Designing a minibinder for the UPF0125 protein EPN65_16100

The target, UPF0125 protein EPN65_16100 from Pseudomonadota: MPDEAIRIQVCYAQRDTQTLLAMNVPPGATIEQAIRCSGVLERHPEINLEQQRVGIFGQLKPLDTPVQAGDRVEIYRPLKADPKEARQRRVAKKRAEGSREGNKWQGRR

The starting binder, 71 residues long: MSAAVRRRLAILRQDRREYRRFIRRFERKLRRAKREGRSKEEIEELEEQIDYLELFLESIEREMARLRRQQ

Structure prediction before any mutation:
Amino acid sequence: MPDEAIRIQVCYAQRDTQTLLAMNVPPGATIEQAIRCSGVLERHPEINLEQQRVGIFGQLKPLDTPVQAGDRVEIYRPLKADPKEARQRRVAKKRAEGSREGNKWQGRR
Amino acid sequence: MSAAVRRRLAILRQDRREYRRFIRRFERKLRRAKREGRSKEEIEELEEQIDYLELFLESIEREMARLRRQQ
């Protein structure tokens, strides 16, 4: 019977700081189990998994999703701030990055 | 700057690249879903997915800025 722990990361992105914890879990562990075993909830008691989405490598997933070796489990901040403003900022940023002809102040040469 | 800060900035730069890639992938999915006339619920789910990725990308960029100010 293989006794292989799998290595994962748990990441919690705050406004301007990220907590990144590396850990080993048993095969078959779920996102919720990984989060609970990481210590992140004790370090950040404001996390409420009923109000915050989670994911793996940028894709939203249910809490009962099994993790795989090498996964990064992510806990996202609530969206209740301003999703419309976030979309508007994304559009403006995309125009600044994608326009070669109009960008005199585009980064370094 | 300290070796720890330099190492942290390198990780954040890699993460920024990865999350920009995720956003582009979901933006393509969203455009396809709209062209194909998928349901309102499916489109809203893709928009929510992108919103969470943008929030995470913002966190990455803000932390990079914060670390650079500590120099």
């Amino acid at each position: 019977m293989p006794d292989e722990a799998i290595r994962i990361q748990v990441c919690y992105a705050q406004r301007d700081t990220q907590t990144l914890l590396a850990m080993n879990v048993p095969p078959g562990a779920t996102i919720e189990q990984a989060i609970r075993c990481s210590g992140v909830l004790e370090r950040h008691p404001e996390i409420n998994l009923e109000q915050q989405r989670v994911g793996i490598f940028g894709q939203l997933k249910p809490l009962d999703t099994p993790v795989q070796a090498g996964d990064r489990v992510e806990i996202y901040r609530p969206l209740k701030a301003d999703p419309k403003e976030a979309r508007q900022r994304r559009v403006a940023k995309k125009r600044a990055e994608g326009s070669r002809e109009g960008n005199k102040w585009q980064g370094r040469r | 700057m300290s070796a720890a800060v330099r190492r942290r900035l390198a990780i954040l730069r890699q993460d920024r690249r990865e999350y920009r890639r995720f956003i582009r992938r979901f933006e393509r999915k969203l455009r396809r879903a709209k062209r194909e006339g998928r349901s309102k619920e499916e489109i809203e789910e893709l928009e929510e997915q992108i919103d969470y990725l943008e929030l995470f990308l913002e966190s990455i960029e803000r932390e990079m800025a914060r670390l650079r100010r500590q120099q």

The site combined target strands (C11, A13, Q18, R72, E74), loops (Q14 to T17, R53, F57 to L60, Y76 to L79) and helical residues such as R87 and R90. The binder met it mainly with its second helix. All structures here were modeled, so every binding effect is a prediction rather than a measurement. Every change was made in the binder, on the best design so far.

1. The first mutant combined Y52Q and E63A. Y52 had packed against target R53, L60, Y76 and L79, while E63 had touched target T17 and hydrogen-bonded to the Q18 backbone. Think of this pair as a large predicted downgrade to binding. No reliable pose emerged. Losing the well-surrounded aromatic ring was a plausible cause, though the changes were not tested separately.

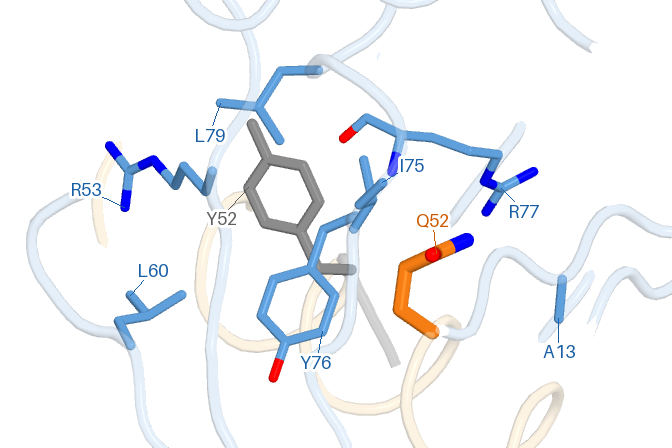
Y52Q near target R53, L60, Y76 and L79, with the old side chain gray, the new one orange and target residues blue. In every panel, a dashed line is a polar contact in that particular model; the discussion ignores those that don't recur across predictions.

2. R62L replaced an arginine that lay against target R15 and D16, close to the positive charge of R15. The binder was now predicted to bind more readily, and the change was kept. Leucine packed on the same two residues, probably preserving the contact without the repulsion. Binder S59 also gained a hydrogen bond to the target R15 backbone, while binder R66 lost one to target T17.

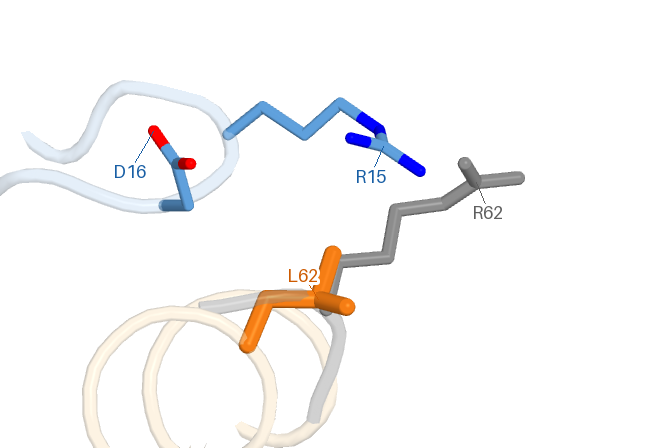
R62L beside target R15 and D16.

3. Q49Y came with F56S. Q49 had hydrogen-bonded to the backbone of target G58 and L60, and F56 had packed on target C11, A13, E74 and Y76. Together they were expected to weaken the complex greatly. The mutant could not be placed with confidence. Serine may have left a hydrophobic patch uncovered, or tyrosine may have been too bulky for the loop.

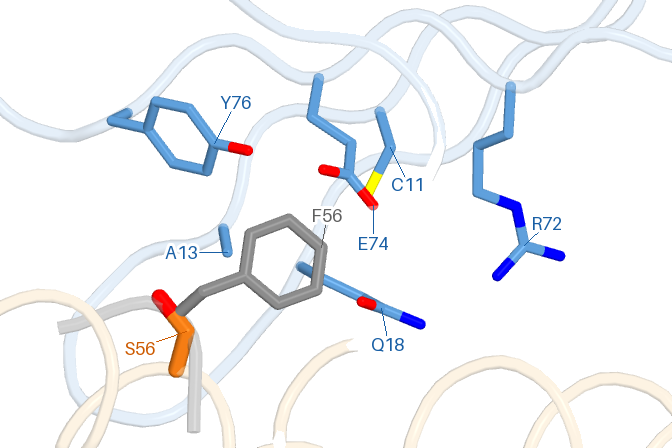
F56S near target C11, A13, E74 and Y76.

4. Y19F was paired with Q49N. Y19 had packed on target F57 and G58 and hydrogen-bonded to E74 and the G58 backbone; Q49 had held the target's G58 to L60 loop. In this mutant the modeled interaction was strengthened, and both changes were carried forward. The pose shifted: F19 only grazed target R72 and E74, while N49 retained both backbone hydrogen bonds. Binder E18 gained a salt bridge to target R72, and binder F22 reached target G58. The new seating may explain the gain, which belonged to the pair.

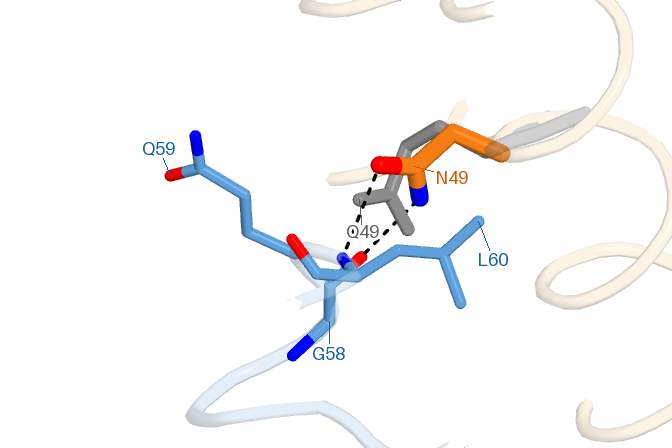
Q49N beside target G58, Q59 and L60.

5. Next came R8L and L62V. R8 had brushed target Q18, and L62 had rested on target R15 and D16. Given these changes, predicted binding dropped. In a different pose, L8 packed on target D16, while V62 had no lasting contact. Valine may have been too short to reach the loop, although R8L could have contributed.

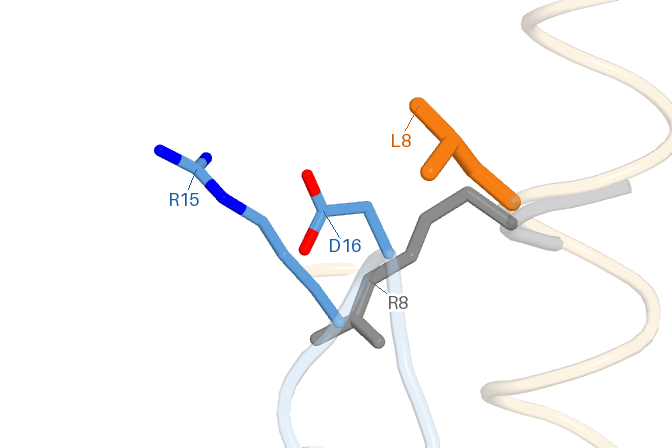
R8L near target R15 and D16.

6. F19L accompanied R66K. F19 had made only slight contact with target R72 and E74, whereas R66 had a salt bridge to target D16 and hydrogen bonds to its backbone and to T17. In silico, the pair lowered affinity sharply. K66 kept all of those interactions, but L19 lost steady contact and binder F56 lost target C11. The ring at 19 may have supported nearby packing, though the contacts did little to explain so large a drop.

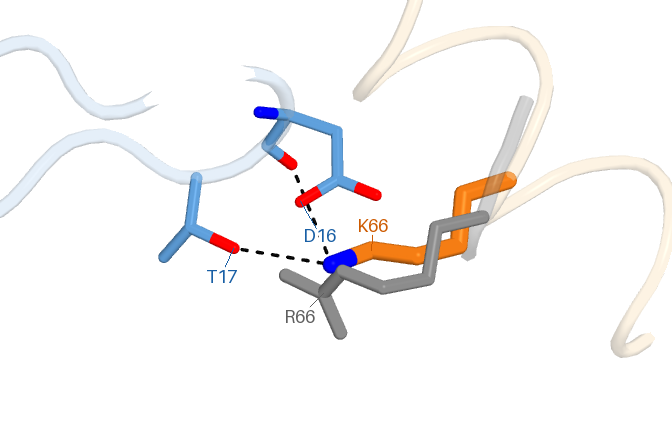
R66K beside target D16 and T17.

7. D51A was combined with L62R. D51 had packed on target L79 and formed a salt bridge with R90, and L62 had covered target R15 and D16. These changes amounted to a major downgrade in predicted binding. No dependable pose was found. Alanine could not keep the salt bridge, and arginine returned a positive charge near target R15, so either might have been responsible.

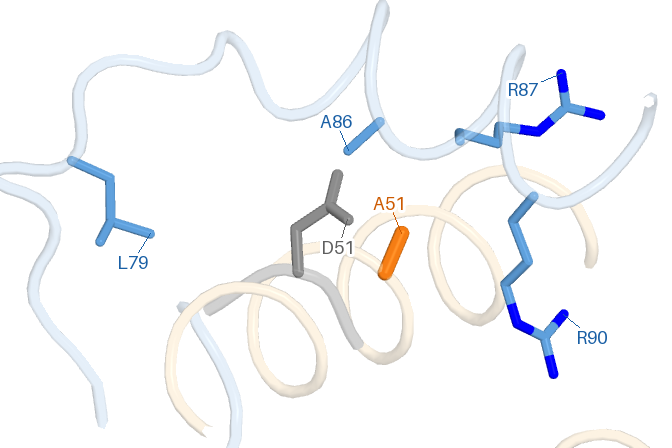
D51A near target L79, R87 and R90.

8. L55R altered a leucine that packed on target R77 and L79. The binder was now predicted to bind far less readily. Its placement became uncertain, suggesting that a long, positive side chain was ill suited to a snug nonpolar contact beside a target arginine.

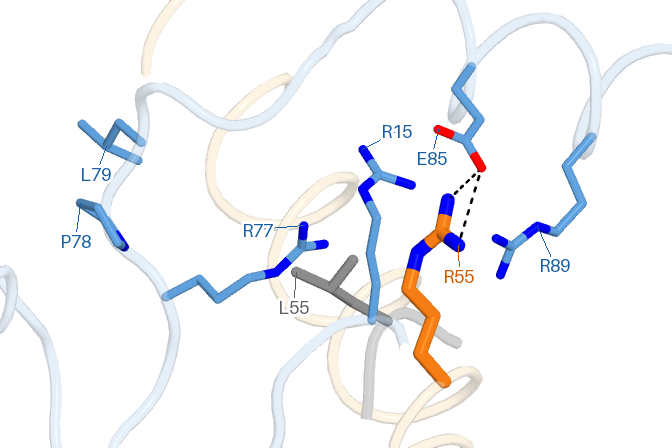
L55R near target R77, P78 and L79.

9. L62R was then made alone, replacing the leucine against target R15 and D16. This change was expected to weaken the complex severely. Arginine still packed on both residues, so the likelier problem was its charge near target R15, consistent with mutant 2. The result also meant that mutant 7 could not establish any cost for D51A.

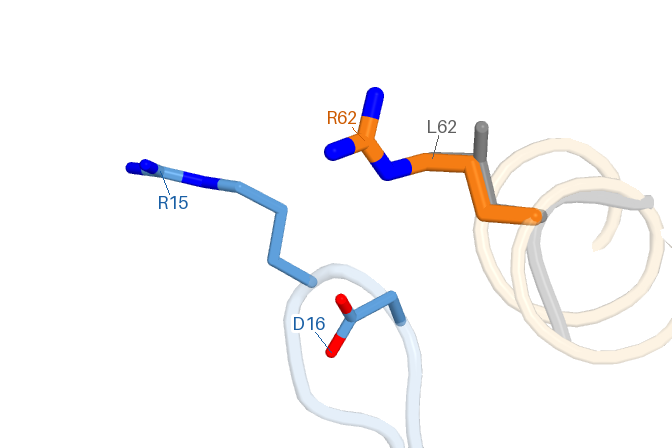
L62R beside target R15 and D16.

10. F22Y added a hydroxyl to a ring lying on target F57 and G58. In this mutant the computed interaction was weakened. Tyrosine touched the same residues, so the contacts offered no explanation. Perhaps the hydroxyl was partly buried without a hydrogen-bonding partner.

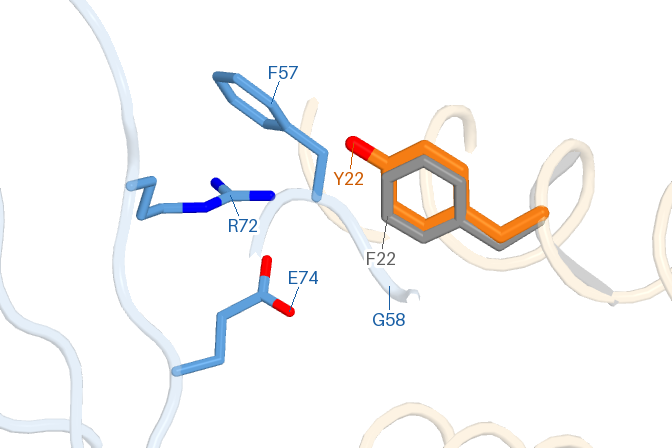
F22Y beside target F57 and G58.

11. E41D came with S59D. E41 had no steady target contact, but S59 had hydrogen-bonded to target Q18, R77 and the backbone of Q14 and R15. Predicted binding fell with this pair. The pose differed, D41 remained out of contact, and D59 formed a salt bridge with target R77. One charge pair was probably poor compensation for the small serine's hydrogen-bond network, though S59D was not isolated.

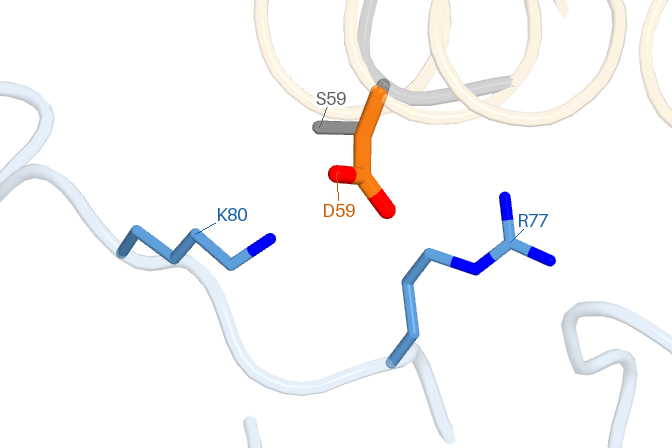
S59D near target R77 and K80.

12. L55F put an aromatic ring in place of the leucine on target R77 and L79. In silico, affinity was greatly reduced, and no convincing pose remained. Since both phenylalanine and arginine fared badly here, size and shape seemed to matter, and hydrophobicity alone was not enough.

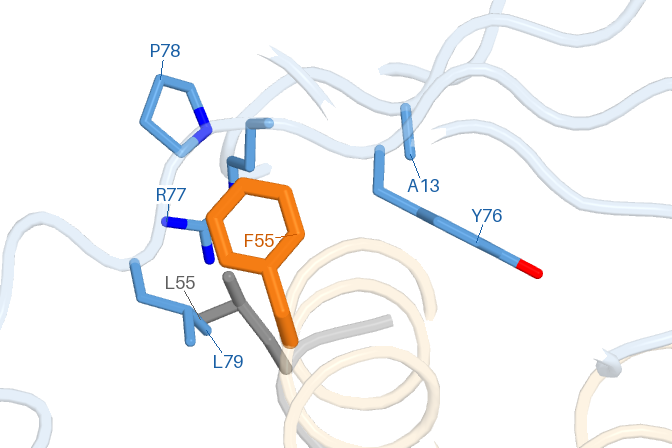
L55F near target Y76, R77 and L79.

13. Y52N was joined by L62S. Y52 had nestled among target R53, L60, Y76 and L79, and L62 had lain on target R15 and D16. Think of the pair as a steep predicted downgrade. The binder had no trustworthy placement, probably because small polar residues gave up packing surface. This echoed mutant 1, although Y52 was never changed alone.

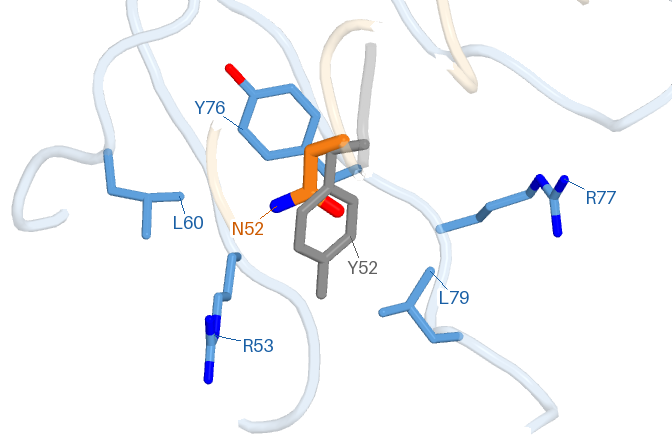
Y52N near target R53, L60, Y76 and L79.

14. D15L and E45Q were made together. Binder D15 by now only skimmed target R72, and E45 had no stable contact. The binder was predicted to bind more readily, and both changes were kept. L15 still only skimmed R72, and Q45 stayed out of contact. Binder S59 gained a hydrogen bond to target Q18, but binder S59 and E58 lost their bonds to target R77, and binder F56 lost its packing on Q18. These contacts did not explain the gain.

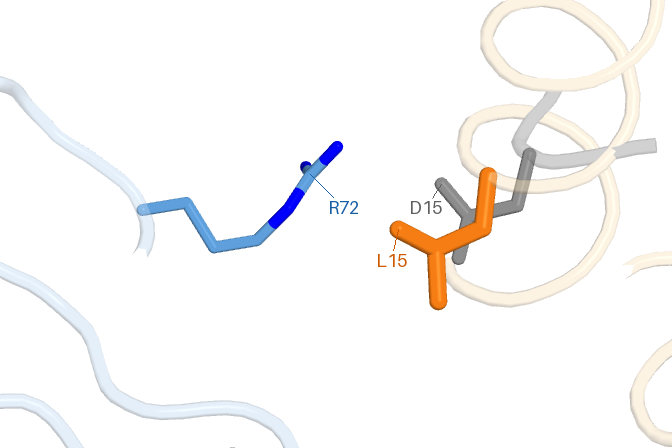
D15L beside target R72.

15. L12E was paired with F56D. L12 had lightly touched target Q18, and F56 had packed on target C11, A13 and Y76. The pair was expected to weaken the complex substantially. The pose shifted, with E12 forming a salt bridge to target R77, and D56 forming one to target R53 while touching L79. Binder E48 lost its own bridge to R53. The new charge pairs apparently could not replace the ring's hydrophobic packing.

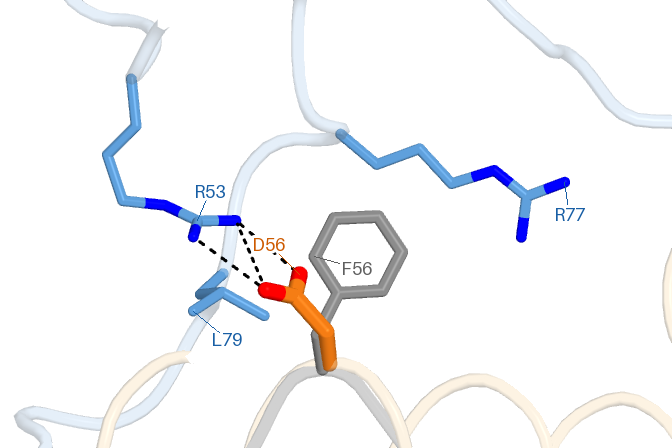
F56D near target R53, R77 and L79.

16. E54L replaced a glutamate at the fringe of target R90. In this mutant the modeled interaction was roughly preserved, and the change was not kept. Leucine packed on R90, suggesting a peripheral position that tolerated either kind of side chain.

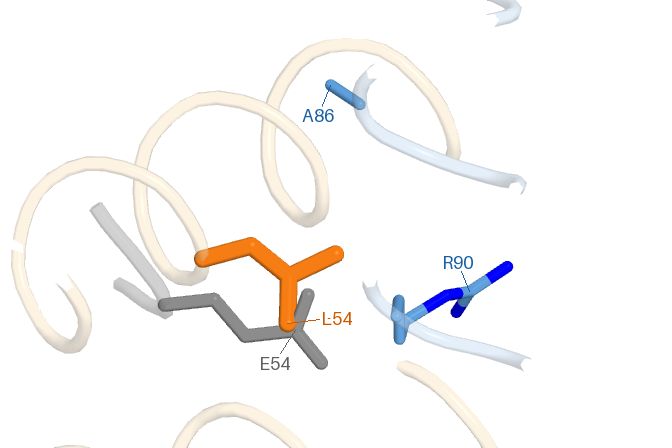
E54L near target A86 and R90.

The best design overall was mutant 14, which carried D15L, Y19F, E45Q, Q49N and R62L. It had a confidently modeled interface and was predicted to bind far better than the start.

Its sequence: MSAAVRRRLAILRQLRREFRRFIRRFERKLRRAKREGRSKEEIEQLEENIDYLELFLESIELEMARLRRQQ

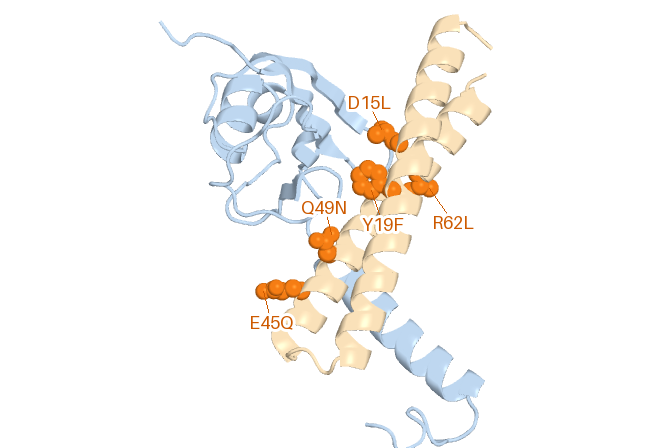
The whole final complex, with the target pale blue, the binder pale orange and side chains that differ from the start as orange spheres.

The predictions favored a nonpolar core on the binder's second helix: Y52 against target R53, L60, Y76 and L79, L55 against target R77 and L79, and F56 over target C11, A13 and Y76. They also favored leucine at binder 62 beside target R15, and phenylalanine at binder 22 on target F57 and G58. Phenylalanine at binder 19 was supported only by paired changes.

Around that core, the favored design used short polar residues to hydrogen-bond with target backbone, N49 at the G58 to L60 loop and S59 at Q14 and R15. Binder E18, E47, E48 and D51 paired with target R72, R87, R53 and R90, respectively, and binder R66 with target D16, though none of these bridges was tested alone.

The predictions argued against arginine at binder 55 or 62, an aromatic ring at 55 and a hydroxyl on the ring at 22. Less directly, they argued against smaller polar residues at 52 or 56, and against trading established packing or backbone hydrogen bonds for new salt bridges.